# Designing an antibody against a BetR domain protein

The target is a BetR domain protein from Bacillota.

Target sequence: MDSQALKVELLTKRKKAGDISDALGISKSAFYRKLKGETAFTQVEIVKIREILGITNERMIEIFFNEEVS

Starting antibody Fv, numbered sequentially along each chain: VH: QVQLQESGPGLVKPSETLSLTCTVSGYSKSSAIFSGWIRQPPGKGLEWIGSISYGGRPYYNPSLKTRVTISVDTSKNQFSLKLSSVTAADTAVYYCARLILTVDDSSGSFHLAIDIWGQGTMVTVSS VL: QSALTQPPSASGSPGQSVTISCTGTSSDVGGLNSVSWYQQHPGKAPKLMIYEDSKRASGVPDRFSGSKSGNTASLTVSGLQAEDEADYYCSSRAGDNTRVFGGGTKLTVL

Every structure and every effect on binding described here comes from computation, not experiment.

1. Heavy-chain Tyr59 in CDR-H2 grazes target Val8 and Thr12. Is Tyr59Met affinity-enhancing, affinity-reducing or neutral? Prediction: affinity-reducing, so the starting design remains the template, the best design so far. Methionine makes no lasting target contact, and light-chain hydrogen bonds around target Thr12 and Arg14 rearrange. A flexible chain may fill this spot less well than a rigid ring.

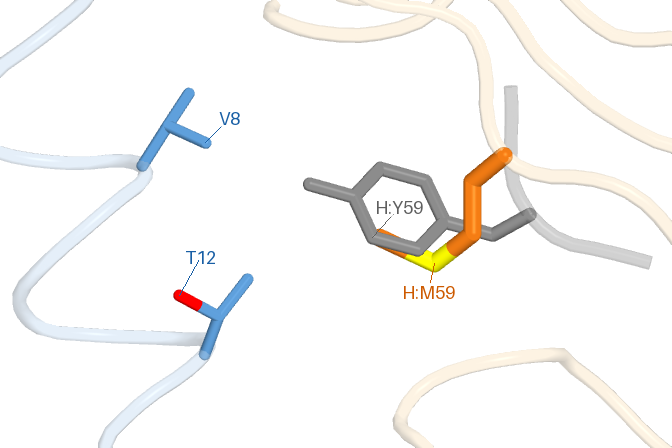
Heavy-chain Tyr59Met near target Val8 and Thr12, with the old side chain gray, the new one orange and target residues blue. In every panel, a dashed line is a polar contact in that particular model; only those that persist from model to model count as bonds in the text.

2. Heavy-chain Tyr54, also in CDR-H2, rests against target Gln4. What is the net effect on binding of Tyr54Lys? Prediction: a net loss. Lysine finds no stable partner. The replacement probably costs a useful flat surface, and it adds positive charge near a target face already rich in lysine.

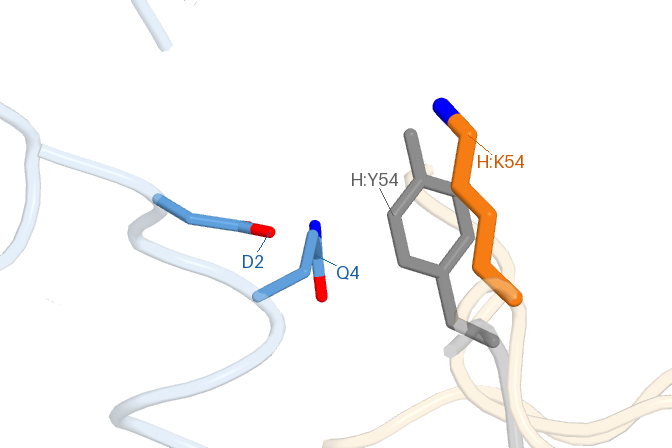
Heavy-chain Tyr54Lys with target Asp2 and Gln4.

3. Heavy-chain Ser109 in CDR-H3 just reaches target Lys16. Say we engineer Ser109Gln: gain, loss or no real change in binding? Prediction: loss. Glutamine lies more fully against Lys16, so the contacts alone do not explain the result.

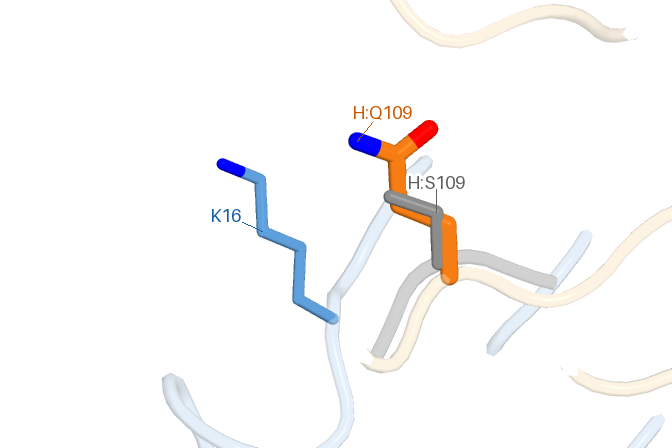
Heavy-chain Ser109Gln beside target Lys16.

4. Heavy-chain Ser107 in the same loop brushes target Lys16 and Lys28. How should Ser107Val be classified? Prediction: affinity-reducing. Valine settles against Lys16 but no longer reaches Lys28. A small polar residue may suit these charged surroundings better than a branched hydrophobic one.

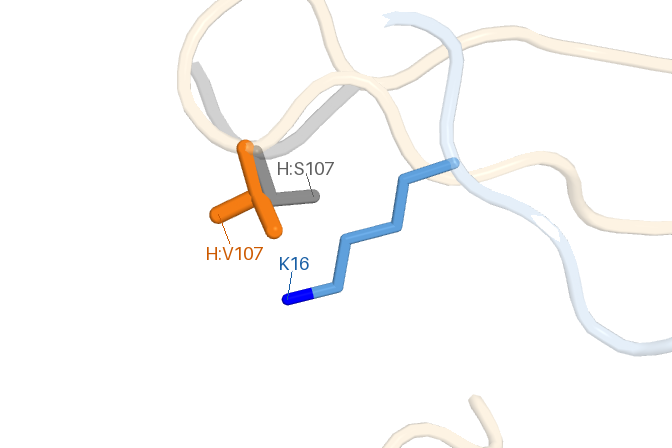
Heavy-chain Ser107Val beside target Lys16.

5. Heavy-chain Gly108 in CDR-H3 forms a backbone-to-backbone hydrogen bond with target Ala17. In CDR-L3, light-chain Arg93 hydrogen-bonds to the backbone of target Leu11 and Thr12 and lies against Leu11 and Arg14, while the Gly95 backbone bonds to Arg14. What is the net effect of heavy-chain Gly108Val + light-chain Arg93Tyr + Gly95Tyr? Prediction: a large net loss in binding. The complex cannot be modelled reliably. Crowding at the glycines and removal of the arginine's hydrogen bonds are plausible causes, but this variant cannot separate them.

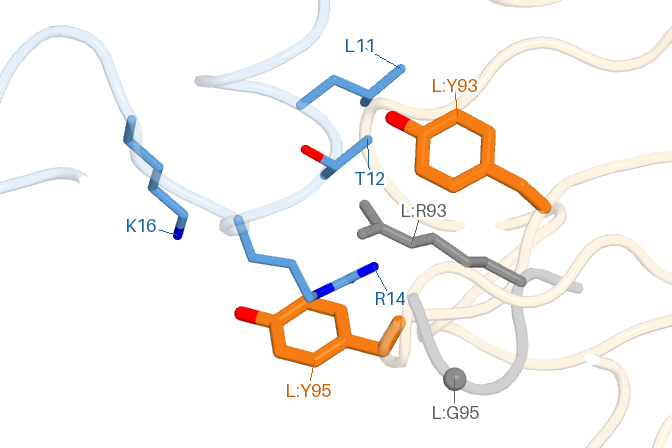
Light-chain Arg93Tyr + Gly95Tyr with target Leu11, Thr12, Arg14 and Lys16.

6. Heavy-chain Tyr59 sits at the edge of target Val8 and Thr12. Say we remove only its hydroxyl with Tyr59Phe: does binding rise, fall or hold? Prediction: it falls. Phenylalanine keeps just a faint touch on Thr12. Since methionine also does worse, the ring and hydroxyl may matter together, although no hydrogen bond to the target accounts for this.

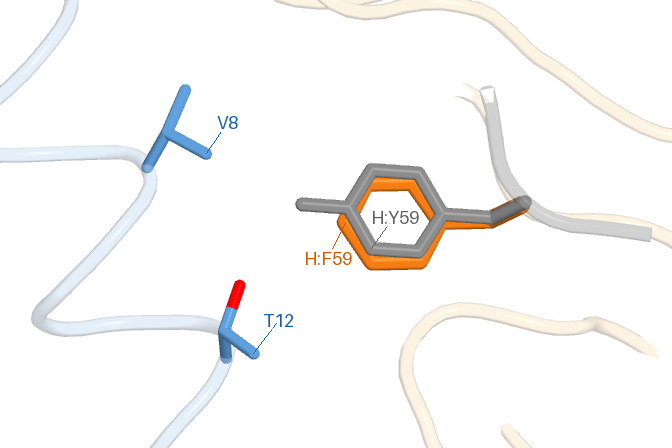
Heavy-chain Tyr59Phe near target Val8 and Thr12.

7. Heavy-chain Ser109 skims target Lys16, and neighboring Phe110 nestles against target Leu10 and Leu35. Light-chain Asp96 in CDR-L3 has no regular partner. Is heavy-chain Ser109Tyr + Phe110Leu + light-chain Asp96Asn affinity-enhancing, affinity-reducing or neutral? Prediction: strongly affinity-reducing. No dependable binding arrangement emerges. Shrinking a hydrophobic anchor while enlarging its neighbor may upset CDR-H3, though the lost negative charge could also contribute.

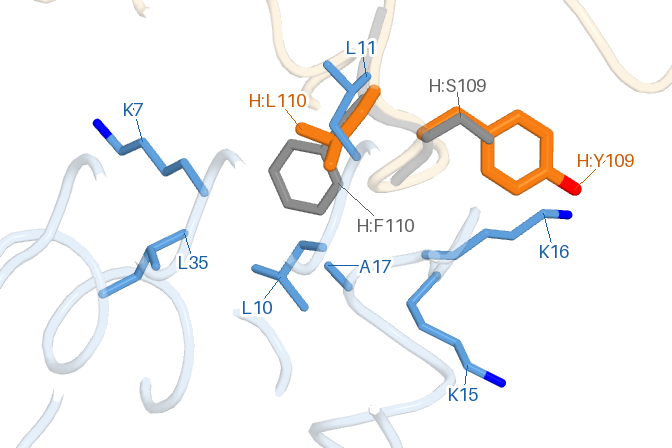
Heavy-chain Ser109Tyr + Phe110Leu, laid onto the earlier design's pose, with target Leu10, Lys16, Leu35 and nearby residues.

8. Heavy-chain Ser53 in CDR-H2 lies against target Val8. What is the net effect on binding of Ser53Asp? Prediction: a net gain, and this variant becomes the template. Aspartate keeps the Val8 contact and adds no other, so the contacts offer no explanation. Its negative charge may complement the target's generally basic surface.

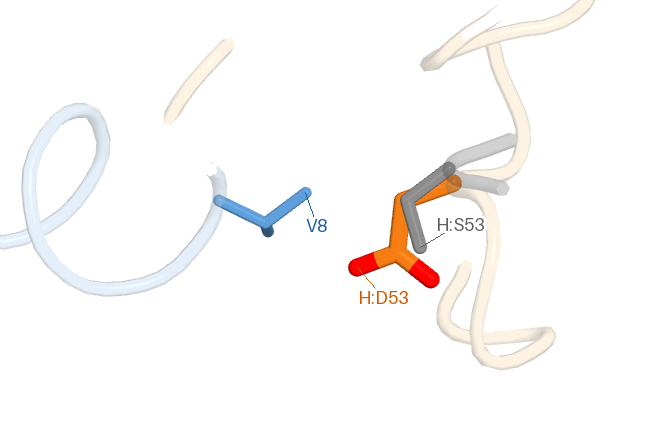
Heavy-chain Ser53Asp beside target Val8.

9. In CDR-H3, heavy-chain Val103 leans on target Tyr32 and Asp105 only grazes it, while light-chain Asp96 has no lasting contact. Say we engineer heavy-chain Val103Asp + Asp105Glu + light-chain Asp96Glu: gain, loss or no real change in binding? Prediction: a large gain, and all three replacements enter the template. Asp103 forms a salt bridge with target Lys7 and a hydrogen bond with Tyr32. Glu105 lies along Tyr32 and bridges to target Lys36, and Glu96 meets target Thr12. The heavy-chain Ser106 backbone also bonds to target Lys28, while some packing shifts, including Phe110 moving from Leu35 toward Lys7. Acids with the reach to pair with lysines probably help, but no single replacement can take the credit.

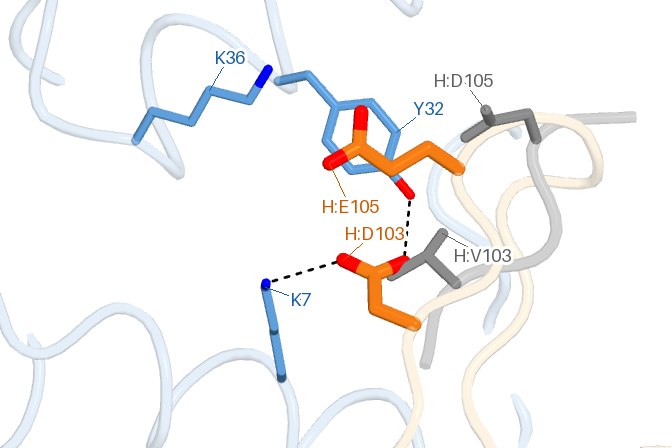
Heavy-chain Val103Asp + Asp105Glu with target Lys7, Tyr32 and Lys36.

10. Heavy-chain Asp103 now pairs with target Lys7 and Tyr32, and Phe110 sits against target Lys7, Leu10 and Leu11. Light-chain Asn97 in CDR-L3 hydrogen-bonds to target Thr12. How should heavy-chain Asp103Asn + Phe110Trp + light-chain Asn97Ser be classified? Prediction: strongly affinity-reducing. Asn103 keeps the Tyr32 bond but cannot form the salt bridge, and Ser97 hardly reaches Thr12. The links to target Lys36 and Lys28 also go. Tryptophan extends to target Leu35, but the lost polar interactions probably outweigh any added packing.

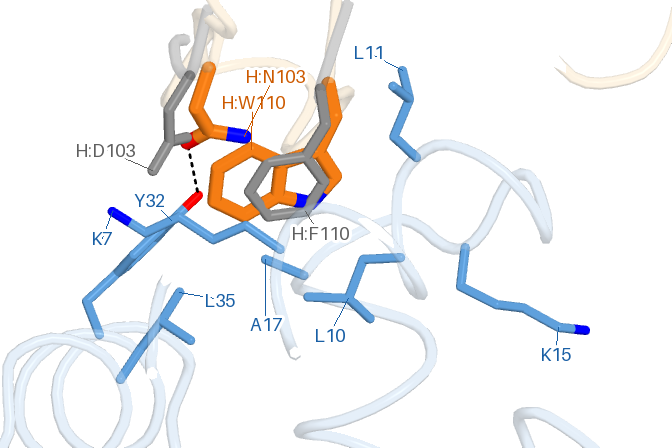
Heavy-chain Asp103Asn + Phe110Trp with target Lys7, Leu10, Leu11, Tyr32, Leu35 and nearby residues.

11. Light-chain Gly31 in CDR-L1 makes no consistent target contact. What is the net effect on binding of Gly31Asn? Prediction: essentially none, and the template keeps glycine. Asparagine is equally unengaged, though heavy-chain Ile33 picks up a contact with target Gln4. Position 31 probably lies too far out to matter much.

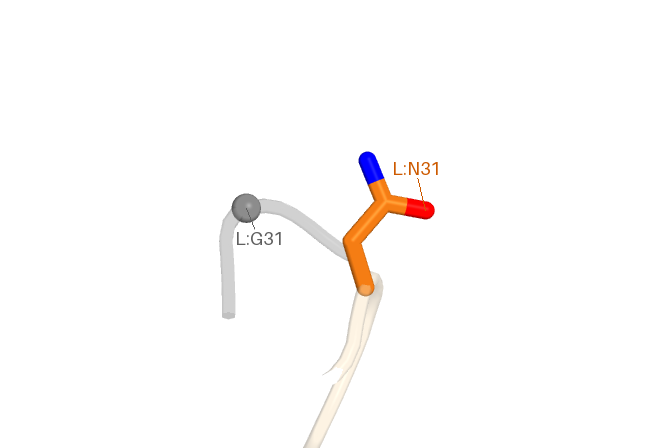
Light-chain Gly31Asn, with the old binder laid onto the new pose and no target residue close enough to draw.

12. Heavy-chain Asp103 holds target Lys7 and Tyr32, Phe110 covers target Lys7, Leu10 and Leu11, and light-chain Glu96 touches target Thr12. Say we make heavy-chain Asp103Ile + Phe110Leu + light-chain Glu96Asp: gain, loss or no real change in binding? Prediction: a large loss. Isoleucine rests on Tyr32 with neither salt bridge nor hydrogen bond, and the shorter Asp96 falls away from Thr12. Leucine keeps phenylalanine's partners. The missing polar pairing is a likely cause, though the replacements are not separated.

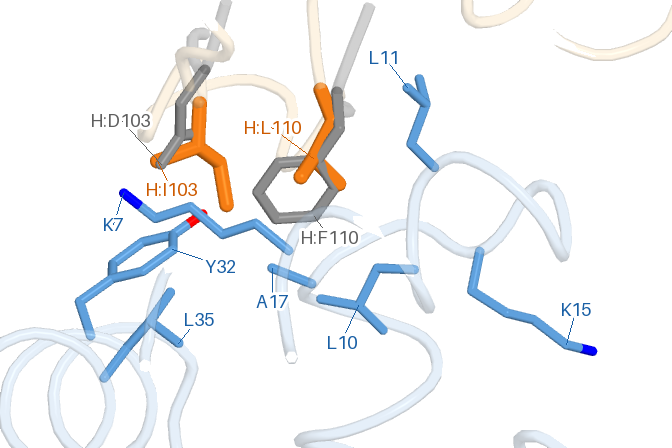
Heavy-chain Asp103Ile + Phe110Leu with target Lys7, Leu10, Leu11, Tyr32 and nearby residues.

13. Light-chain Asn97 lies against target Thr12 and hydrogen-bonds to it. Is Asn97Gly affinity-enhancing, affinity-reducing or neutral? Prediction: affinity-reducing. Glycine loses both interactions. The light-chain Gly95 bond to target Arg14 also disappears, as does a salt bridge between heavy-chain Arg57 and target Glu9. The asparagine may steady CDR-L3 as well as grip the target.

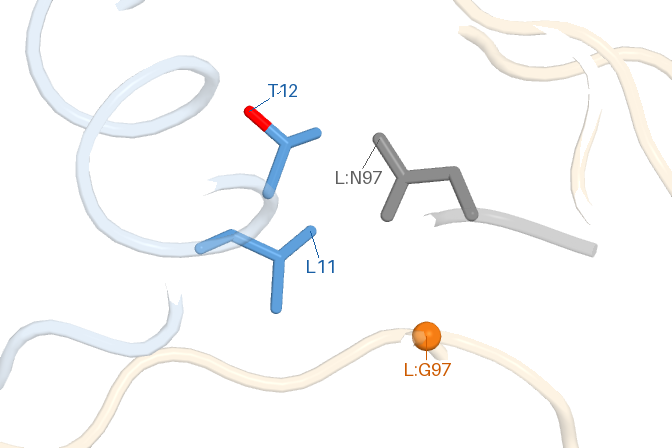
Light-chain Asn97Gly near target Leu11 and Thr12.

14. On the heavy chain, Tyr59 brushes target Thr12, Asp103 engages target Lys7 and Tyr32, and Gly108 bonds to the backbone of target Ala17. What is the net effect on binding of Tyr59Phe + Asp103Glu + Gly108Glu? Prediction: a large net loss. Phe59 loses touch with the target, and Glu103 keeps Tyr32 but misses Lys7. Glu108 retains the Ala17 bond and bridges to target Lys28, while the Ser106 bond to Lys28 and the Glu105 bridge to Lys36 vanish. Placement of the acids seems to matter more than total charge.

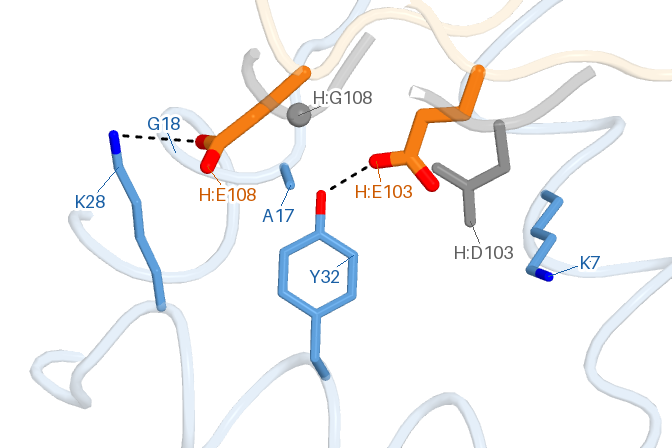
Heavy-chain Asp103Glu + Gly108Glu with target Lys7, Ala17, Gly18, Lys28 and Tyr32.

15. Heavy-chain Gly108 meets target Ala17 through its backbone. Say we engineer Gly108Glu alone: does binding rise, fall or hold? Prediction: it falls sharply. The Ala17 bond survives and the salt bridge to target Lys28 forms again, but heavy-chain Ser106 loses its bond to that lysine. The contacts do not explain so large a drop. The loop may need glycine's compactness or its unusual backbone freedom.

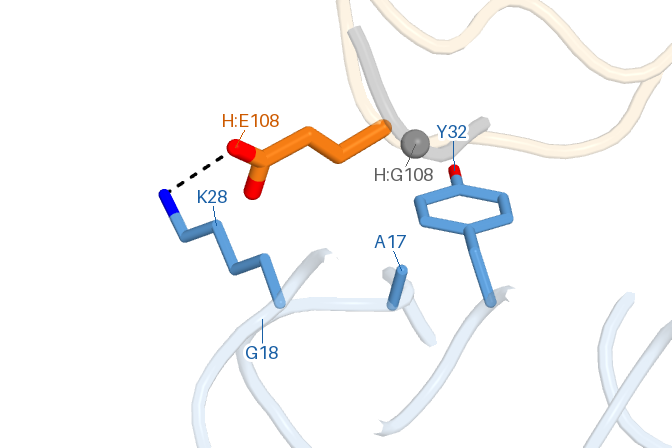
Heavy-chain Gly108Glu with target Ala17, Gly18, Lys28 and Tyr32.

16. Heavy-chain Glu105 engages target Tyr32 and Lys36, Gly108 bonds to target Ala17, and Phe110 rests on target Lys7, Leu10 and Leu11. How should Glu105Leu + Gly108Tyr + Phe110Glu be classified? Prediction: strongly affinity-reducing. The modelled complex is too uncertain to assign contacts. Removing a salt-bridging acid, enlarging the glycine and placing a charge against leucines could each contribute.

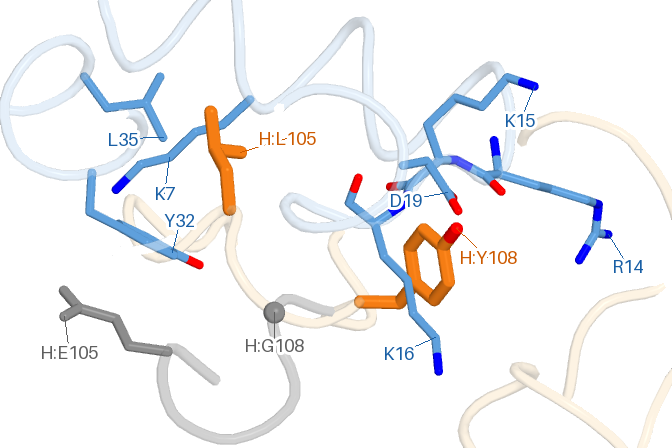
Heavy-chain Glu105Leu + Gly108Tyr, laid onto the earlier design's pose, with target Lys7, Lys16, Tyr32, Leu35 and nearby residues.

17. Heavy-chain Ser31 in CDR-H1 hydrogen-bonds to target Asp2 and touches Gln4 and Ala5. Heavy-chain Arg57 in CDR-H2 pairs with target Glu9, though close to target Arg59, and light-chain Asn33 in CDR-L1 grazes target Arg14. What is the net effect on binding of heavy-chain Ser31Lys + Arg57Asn + light-chain Asn33Lys? Prediction: a large net loss. None of the new residues holds a contact, and light-chain Arg93 loses its Thr12 bond and Arg14 packing. Lost polar pairs and lysines facing a basic surface may share the blame.

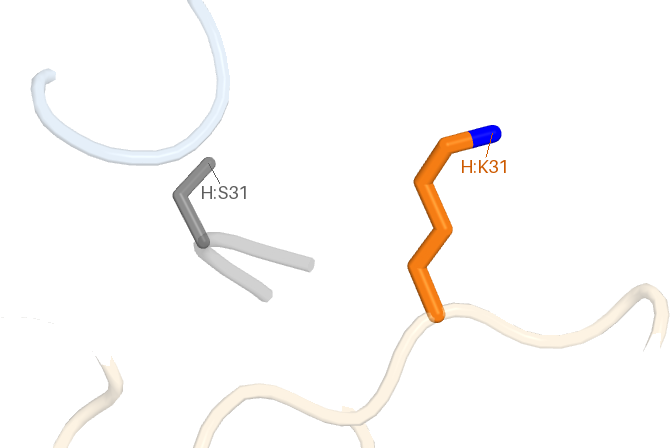
Heavy-chain Ser31Lys, with the old binder laid onto the new pose and no target residue close enough to draw.

18. Heavy-chain Phe110 lies against target Lys7, Leu10 and Leu11. Say we engineer Phe110Gln: gain, loss or no real change in binding? Prediction: loss. Glutamine touches the same residues, and a few contacts even appear elsewhere. A polar amide is probably a poorer match than phenylalanine for this largely hydrophobic patch.

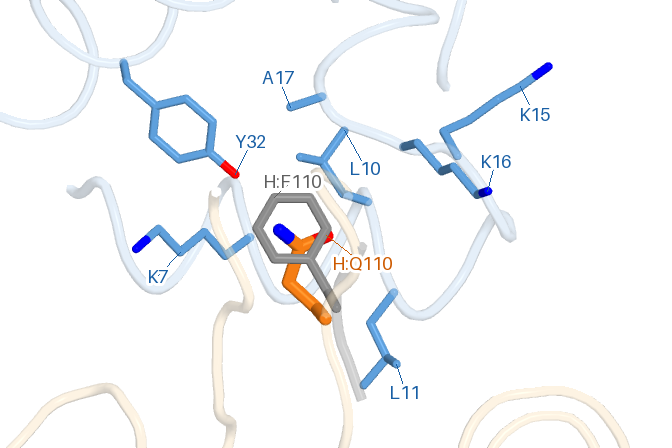
Heavy-chain Phe110Gln with target Lys7, Leu10, Leu11 and nearby residues.

The best design is variant 9, which carries heavy-chain Ser53Asp + Val103Asp + Asp105Glu and light-chain Asp96Glu. It is predicted to bind far better than the starting antibody, with a confidently modelled interface.

Final sequence: VH: QVQLQESGPGLVKPSETLSLTCTVSGYSKSSAIFSGWIRQPPGKGLEWIGSIDYGGRPYYNPSLKTRVTISVDTSKNQFSLKLSSVTAADTAVYYCARLILTDDESSGSFHLAIDIWGQGTMVTVSS VL: QSALTQPPSASGSPGQSVTISCTGTSSDVGGLNSVSWYQQHPGKAPKLMIYEDSKRASGVPDRFSGSKSGNTASLTVSGLQAEDEADYYCSSRAGENTRVFGGGTKLTVL

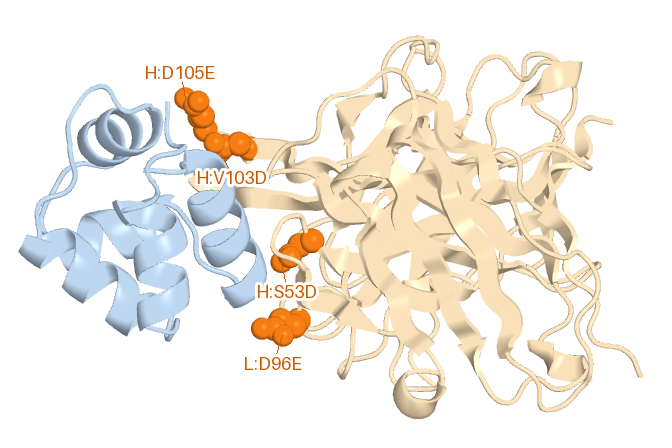
The final complex, with the target pale blue, the binder pale orange and side chains that differ from the start as orange spheres.

For this target, the predictions favor a hydrophobic center bordered by well-placed acids. Heavy-chain Leu101, Phe110 and Leu112 cover the helix bearing target Lys7, Val8, Leu10 and Leu11, with phenylalanine preferred at 110. Aspartate at heavy-chain 103 reaches target Lys7 and Tyr32, and glutamate at 105 reaches Lys36. Their benefit is seen only together with light-chain Glu96. Aspartate is also favored at heavy-chain 53.

Around that center, the predictions favor keeping the polar network: light-chain Arg93, Gly95 and Asn97 at target Leu11, Thr12 and Arg14, heavy-chain Ser31 at target Asp2, and heavy-chain Arg57 at target Glu9. They also favor tyrosines at heavy-chain 54 and 59, and the small Ser107, Gly108 and Ser109 in CDR-H3. They argue against enlarging that stretch, even to gain a salt bridge, and against putting a polar residue at 110 or adding lysines beside this basic surface.